# Nanobody replacements against an ant PPR motif protein

The binder covers a largely helical surface where hydrophobic side chains lie among acidic and basic ones. This surface belongs to the leucine-rich PPR motif-containing protein, mitochondrial-like, of Wasmannia auropunctata, and the sequence may be just one domain. All structures and changes in binding described here are computed predictions, not measurements.

Target: LNVSIQNIIRYANDFVDSSCSRQALTDVGQIGLKLGREKLCFAIFEAMRCKGIEIRPHFYWPLLIASRNKGEAKIYSLLKSMTDADVEMDFDTLLHYVYPYINTARPIDTLQRLQLCNIPKVIMFTPLLSFLLQHNR

Starting nanobody (VHH): QVQLVESGGGLVQPGGSLRLSCAASGFTISDYTMYWVRQAPGKGPEWLSHMYWLGGRIKYTDSVKGRFTISRDNAKNTLYLQMNSLKPDDTAVYYCVAHNPFDELPFYWGQGTQVTVSS

Folding the sequences together gives this model.
Amino acid sequence: LNVSIQNIIRYANDFVDSSCSRQALTDVGQIGLKLGREKLCFAIFEAMRCKGIEIRPHFYWPLLIASRNKGEAKIYSLLKSMTDADVEMDFDTLLHYVYPYINTARPIDTLQRLQLCNIPKVIMFTPLLSFLLQHNR
Amino acid sequence: QVQLVESGGGLVQPGGSLRLSCAASGFTISDYTMYWVRQAPGKGPEWLSHMYWLGGRIKYTDSVKGRFTISRDNAKNTLYLQMNSLKPDDTAVYYCVAHNPFDELPFYWGQGTQVTVSS
Repeated sequence: LNVSIQNIIRYANDFVDSSCSRQALTDVGQIGLKLGREKLCFAIFEAMRCKGIEIRPHFYWPLLIASRNKGEAKIYSLLKSMTDADVEMDFDTLLHYVYPYINTARPIDTLQRLQLCNIPKVIMFTPLLSFLLQHNR
Repeated sequence: QVQLVESGGGLVQPGGSLRLSCAASGFTISDYTMYWVRQAPGKGPEWLSHMYWLGGRIKYTDSVKGRFTISRDNAKNTLYLQMNSLKPDDTAVYYCVAHNPFDELPFYWGQGTQVTVSS
């Protein structure tokens, strides 16, 4: 498992080093997400990070969408993976691709679990309030 | 069955050193992001350091950077935290935590080991 992933990371790094555009690497990652190839996507994201390519929060949106029916624990796992990879969480990701897929019936519990994912309080609160207002209580 | 067992805690004087160990069973630690987390009395948990599951990238929180060193021994399936220049503020229960995005459970926690730094 680790050997296969490490080989993918090495090949992706060689791909970037061979003068392929950074956008081309991002595009391959997005195609992998559409085809349900999570391991390929994580390996490409790691290769992008090793080459100094910024991983923006929207790169994870297809992965969050693909996981929406796999239980909320999967969503929290993806959030932790994002913050561990230094991807800054933003308003749109939380409002549109996180809060709709997790339990928000007890907002204090939701905030505590997001804190465990290392998401700053200043980032998590306004999108939660916006989400709760849109869904009326 | 996944299990994480921390050891190496104890009482130490300020300026002293301790080495914490976390023995893992039921999984291979090099396939997981491994963390050290501490919780002081009356405070929330503080994520101190991790070793990322892809490539083993290491990160430290500012409060321990330069004093604590995370490492692992894959042959023993064991994670370590070398703690130097200990301060009274380092007094806490220290936990080993494991996470991988492809595992069904989001996080595995050990039971913790107490570290007390006092004169």

Numbering runs sequentially along each chain, not by an antibody scheme. Replaced residues are always the binder's. Each mutant is built on the current lead, initially the starting nanobody, and compared with it.

## CDR2 and the surface around target E46

In L54->V/R57->N, the original leucine packs against target I9, F42 and E46, while the arginine forms a salt bridge with E46, close to the like-charged target R49. Predicted affinity is lower, and no reliable pose emerges. Shorter side chains and the lost positive charge could both contribute.

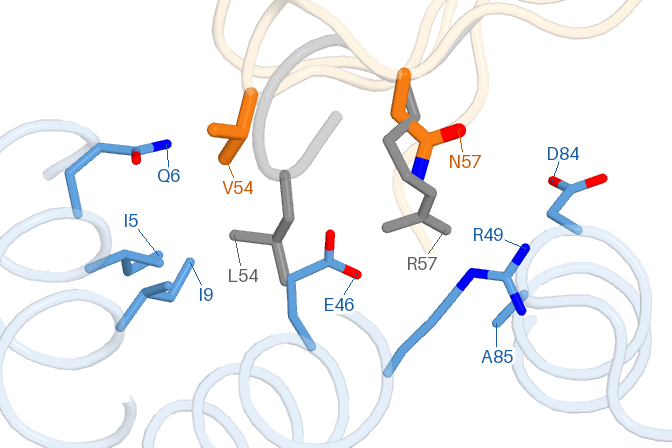
L54->V/R57->N overlaid on the lead's pose near target I9, E46 and R49, with old side chains gray, new ones orange and target residues blue. Only one of the repeated predictions is pictured each time, with dashes for its possible hydrogen bonds; the description keeps to bonds found in a majority of the models.

S30->K/L54->E changes the same leucine and a CDR1 serine with no stable target contact. The pair is predicted to be damaging, and its placement is uncertain. A glutamate may be repelled by target E46, though the lysine's share is unknown.

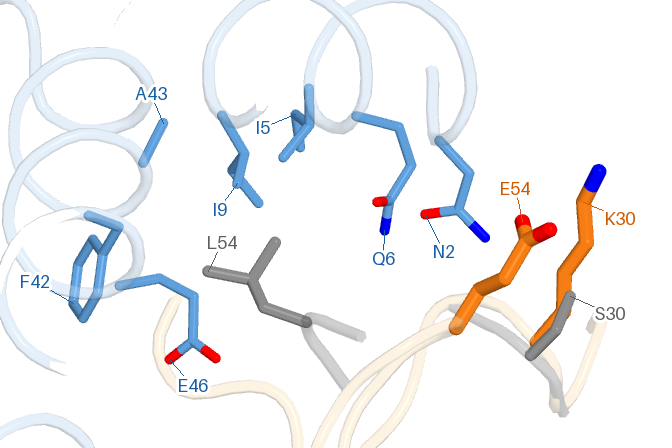
S30->K/L54->E overlaid on the lead's pose near target N2, I9, F42 and E46.

L54->M/R57->K keeps a hydrophobic residue at the target I9 contact and a positive one at the E46 salt bridge. It underperforms in silico, without a dependable pose. Side-chain shape may matter here as well as chemical class.

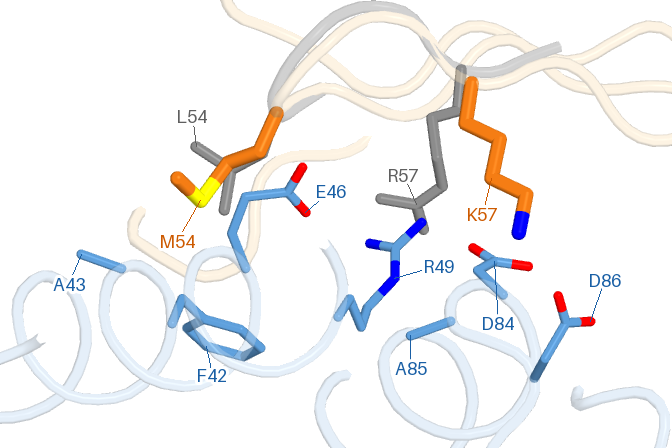
L54->M/R57->K near target F42, E46 and R49.

## The binder's loops along target F42, S77 and D84

G55->D/F102->R replaces a glycine that grazes target Q6 and a CDR3 phenylalanine resting on target E38, K39 and F42. This is expected to reduce affinity, and the binding mode is unresolved. Lost aromatic packing is one possible cause, and a new acid near target E46 is another.

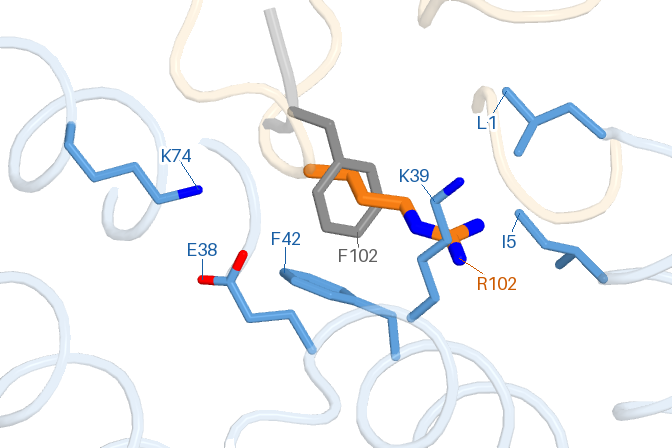
F102->R overlaid on the lead's pose near target E38, K39 and F42.

In N100->R/F107->Y, the asparagine only brushes target S77, and the phenylalanine lies against target K80. The mutant is predicted to destabilize the complex and has no trustworthy pose. The arginine may be unwelcome near K80, or the added hydroxyl may fit poorly.

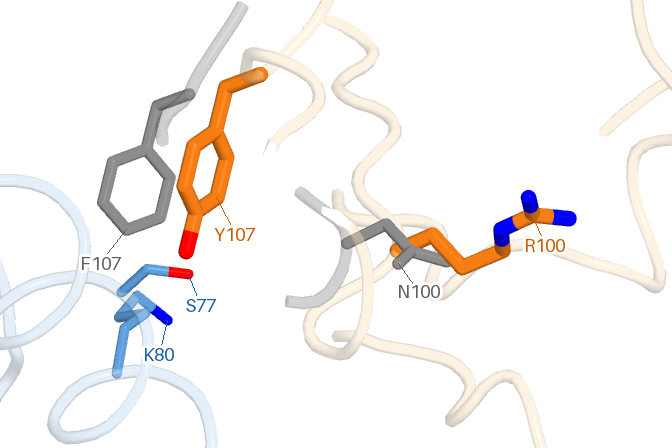
N100->R/F107->Y near target S77 and K80.

H99->W/E104->D alters a histidine that packs against and hydrogen-bonds to target S77, plus a glutamate with no lasting contact. Predicted affinity falls, and the model cannot place the binder reliably. Tryptophan may be too bulky to reproduce the bond, but its effect is not isolated.

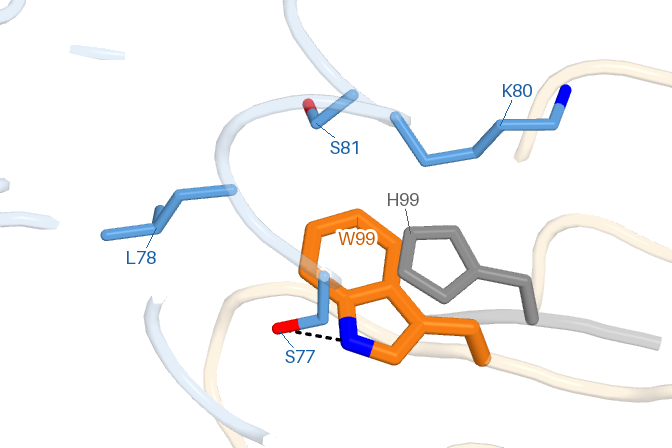
H99->W near target S77, L78, K80 and S81.

Y52->R exchanges a CDR2 ring lying against target D84 for a positive side chain. It is predicted to be damaging, with no well-defined pose. The ring's packing seems more useful than a potential charge pair with D84.

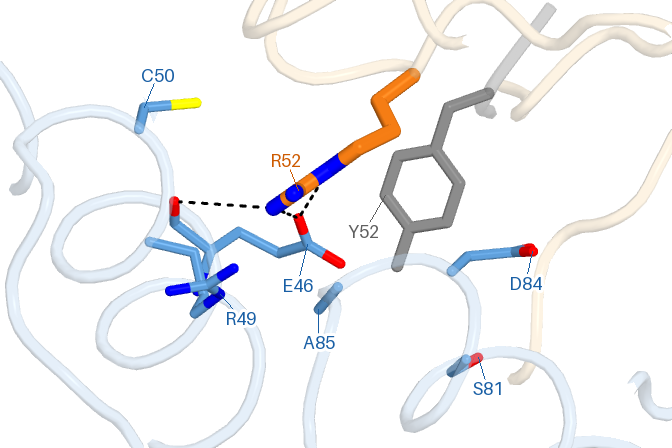
Y52->R near target E46, R49 and D84.

D31->P/Y35->P changes an aspartate hydrogen-bonded to target N2 and a tyrosine that packs against target K80 and D84, bonding to the latter. The mutant underperforms in silico, and its pose is in doubt. Neither proline can make these side-chain bonds, and both may distort the backbone around CDR1.

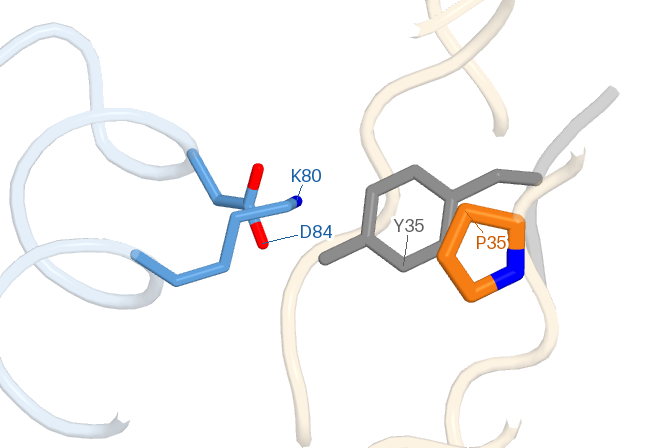
Y35->P near target K80 and D84.

P101->Y replaces a CDR3 proline that touches target F42 and makes a backbone hydrogen bond to target K74. It is expected to enhance affinity and becomes the current lead. The tyrosine keeps both contacts, adds packing against target K74, S77 and L78, and hydrogen-bonds to target S67. Filling this space between helices probably outweighs the loss of binder D31's bond to target N2.

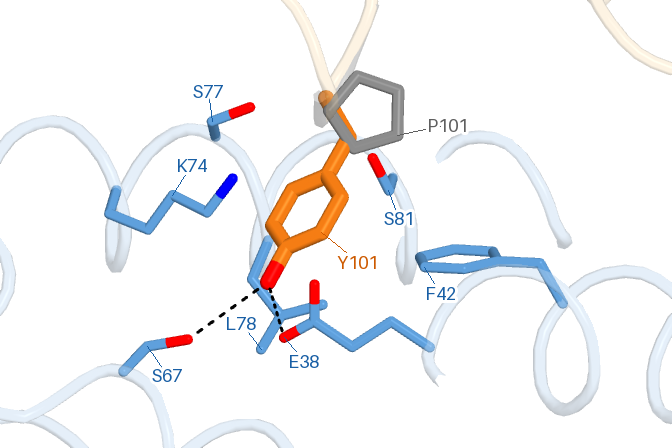
P101->Y among target F42, S67, K74, S77 and L78.

## Target I9 and E46, and the K80 and D84 pair

L54->R puts a charge in place of the leucine, which now contacts target I5, I9, F42 and E46. Predicted affinity is much lower, and no credible pose is found. In this lead, the hydrophobic contact appears hard to give up.

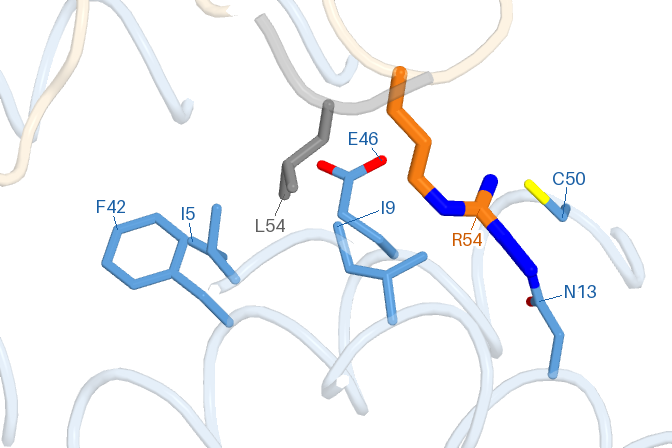
L54->R near target I5, I9, F42 and E46.

G55->F/D103->E changes two residues that make no persistent target contact in the lead. The pair is predicted to be tolerated, with essentially no change, and is not carried forward. The new ring packs against target I9, E46 and C50, while the glutamate finds no steady partner. These contacts do not explain the lack of a gain.

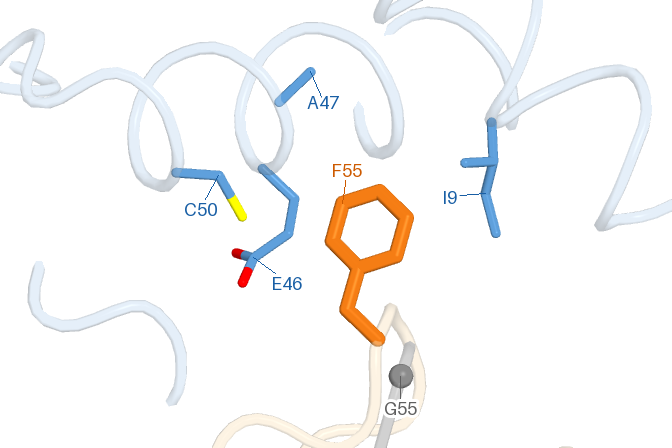
G55->F near target I9, E46 and C50.

Y35->N/G55->F pairs the same glycine replacement with a smaller residue for the tyrosine on target K80 and D84. It is predicted to be strongly advantageous and becomes the current lead. Binder N35 hydrogen-bonds to K80, binder H50 gains a bond to D84, and F55 packs against target I9 and E46.

The framework contacts shift too. Binder V37 reaches target L116 and P45 reaches target Q112, while W47 loses its packing on K80 and its bond to the L116 backbone. In CDR2, W53 leaves target F42. Removing the bulky tyrosine may let the binder settle differently. Since F55 brought no gain alongside D103->E, N35 or the combination is the likelier cause, but neither replacement is tested alone.

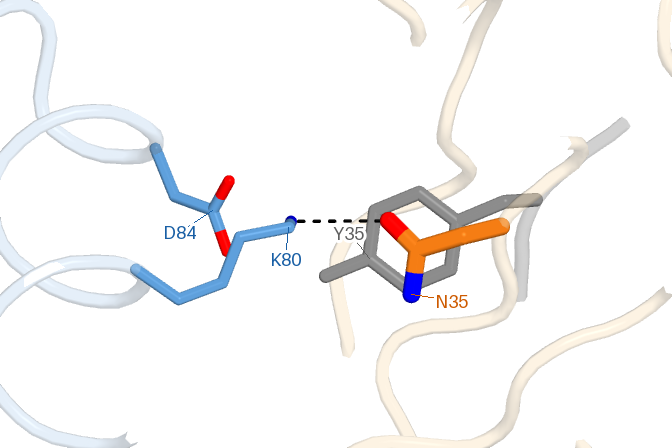
Y35->N near target K80 and D84.

L54->R is now made on this lead, where the leucine touches only target I9 and E46. It is predicted to be tolerated, with affinity about level, and the lead keeps its leucine. The arginine retains both contacts and adds a salt bridge to E46. Binder Y52 gains a bond to E46, W47 packs on target L116, and W53 takes over from F55 on I9. Position 54 no longer rests on target I5 or F42, which may explain why a charge is acceptable here but costly in the previous lead.

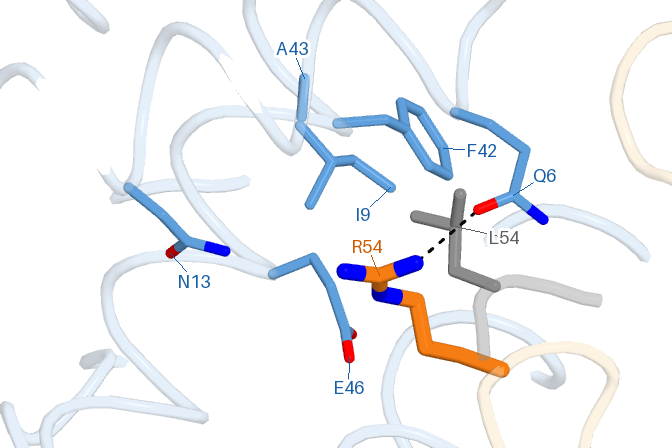
L54->R near target I9, F42 and E46.

## CDR3 against target A73 to K80

R57->V/F107->H replaces the arginine paired with target E46 and the phenylalanine, now packed against target Y76, S77 and K80. The mutant is predicted to destabilize the complex severely and cannot be placed with confidence. It removes a salt bridge and makes the ring smaller and more polar, and either could be responsible.

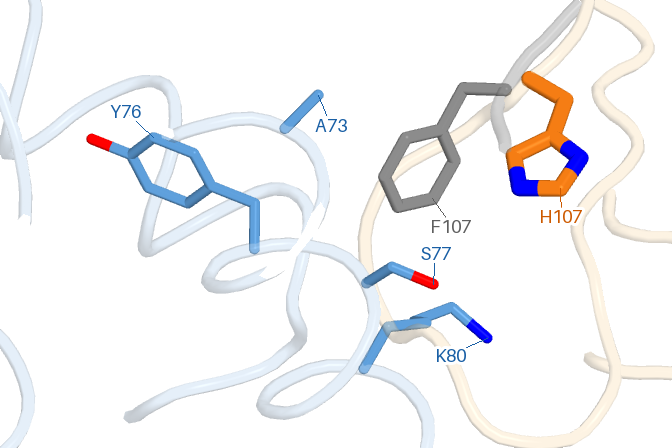
F107->H overlaid on the lead's pose near target Y76, S77 and K80.

Y101->W enlarges a ring that packs against target F42, K74, S77 and L78 and, in this lead, hydrogen-bonds to target E38. It is expected to reduce affinity. Tryptophan keeps the packing and the backbone bond to K74, but touches E38 without bonding to it. Although binder K59 gains a bond to the target D84 backbone, the site appears to prefer tyrosine's size and hydroxyl.

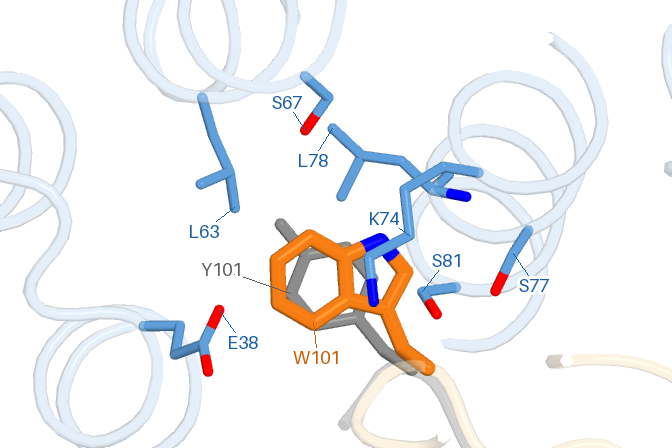
Y101->W among target E38, K74, S77 and L78.

P106->Q replaces a proline seated against target A73 and S77. Predicted affinity drops sharply. The glutamine makes no stable contact, and binder Y101 loses its bond to target E38. Proline probably both packs and holds CDR3 in shape.

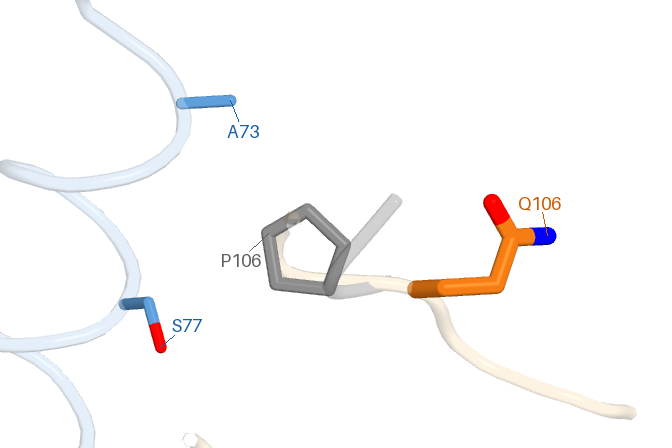
P106->Q near target A73 and S77.

F107->L swaps the ring on target Y76, S77 and K80 for an aliphatic side chain. It underperforms by a wide margin in silico. Leucine keeps no steady hold on the target, and packing is also lost between binder P45 and target Q112, Y52 and E46, and P106 and A73. Hydrophobicity alone seems insufficient, with phenylalanine's reach and flat face helping to seat the binder.

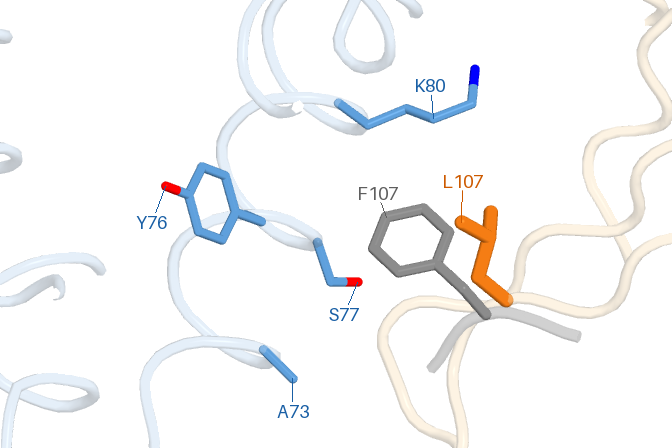
F107->L near target A73, Y76, S77 and K80.

## What the target wants from a binder

The best design carries Y35->N/G55->F/P101->Y. Its predicted affinity is far higher than the starting nanobody's, and its interface is modelled with confidence.

Best design: QVQLVESGGGLVQPGGSLRLSCAASGFTISDYTMNWVRQAPGKGPEWLSHMYWLFGRIKYTDSVKGRFTISRDNAKNTLYLQMNSLKPDDTAVYYCVAHNYFDELPFYWGQGTQVTVSS

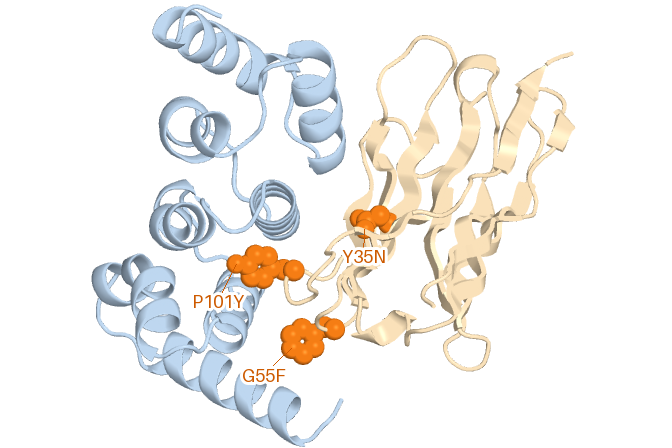
The whole final complex, with the target pale blue, the binder pale orange and side chains that differ from the start as orange spheres.

The predictions most clearly favor three CDR3 residues: tyrosine at 101, packing between target F42 and L78 and bonding to E38; proline at 106, against target A73 and S77; and phenylalanine at 107, against target Y76, S77 and K80. Binder H99 on target S77 and F102 on target E38, K39 and F42 look worth keeping, though each is changed only in a pair.

Elsewhere, they favor a small polar asparagine at 35, facing target K80, together with phenylalanine at 55, on target I9 and E46. Position 52 prefers tyrosine to arginine, and leucine is the safest choice at 54, where tolerance of arginine depends on the surrounding design. Binder R57 and K59 supply salt bridges to target E46 and D86. Every mutant lacking R57 fares worse, although each has a second replacement. Framework residues V37, P45 and W109 extend the interface to target L116.

The predictions argue against tryptophan at 101, glutamine at 106 and leucine at 107. Less conclusively, they also disfavor acids near target E46 and prolines at binder positions 31 and 35.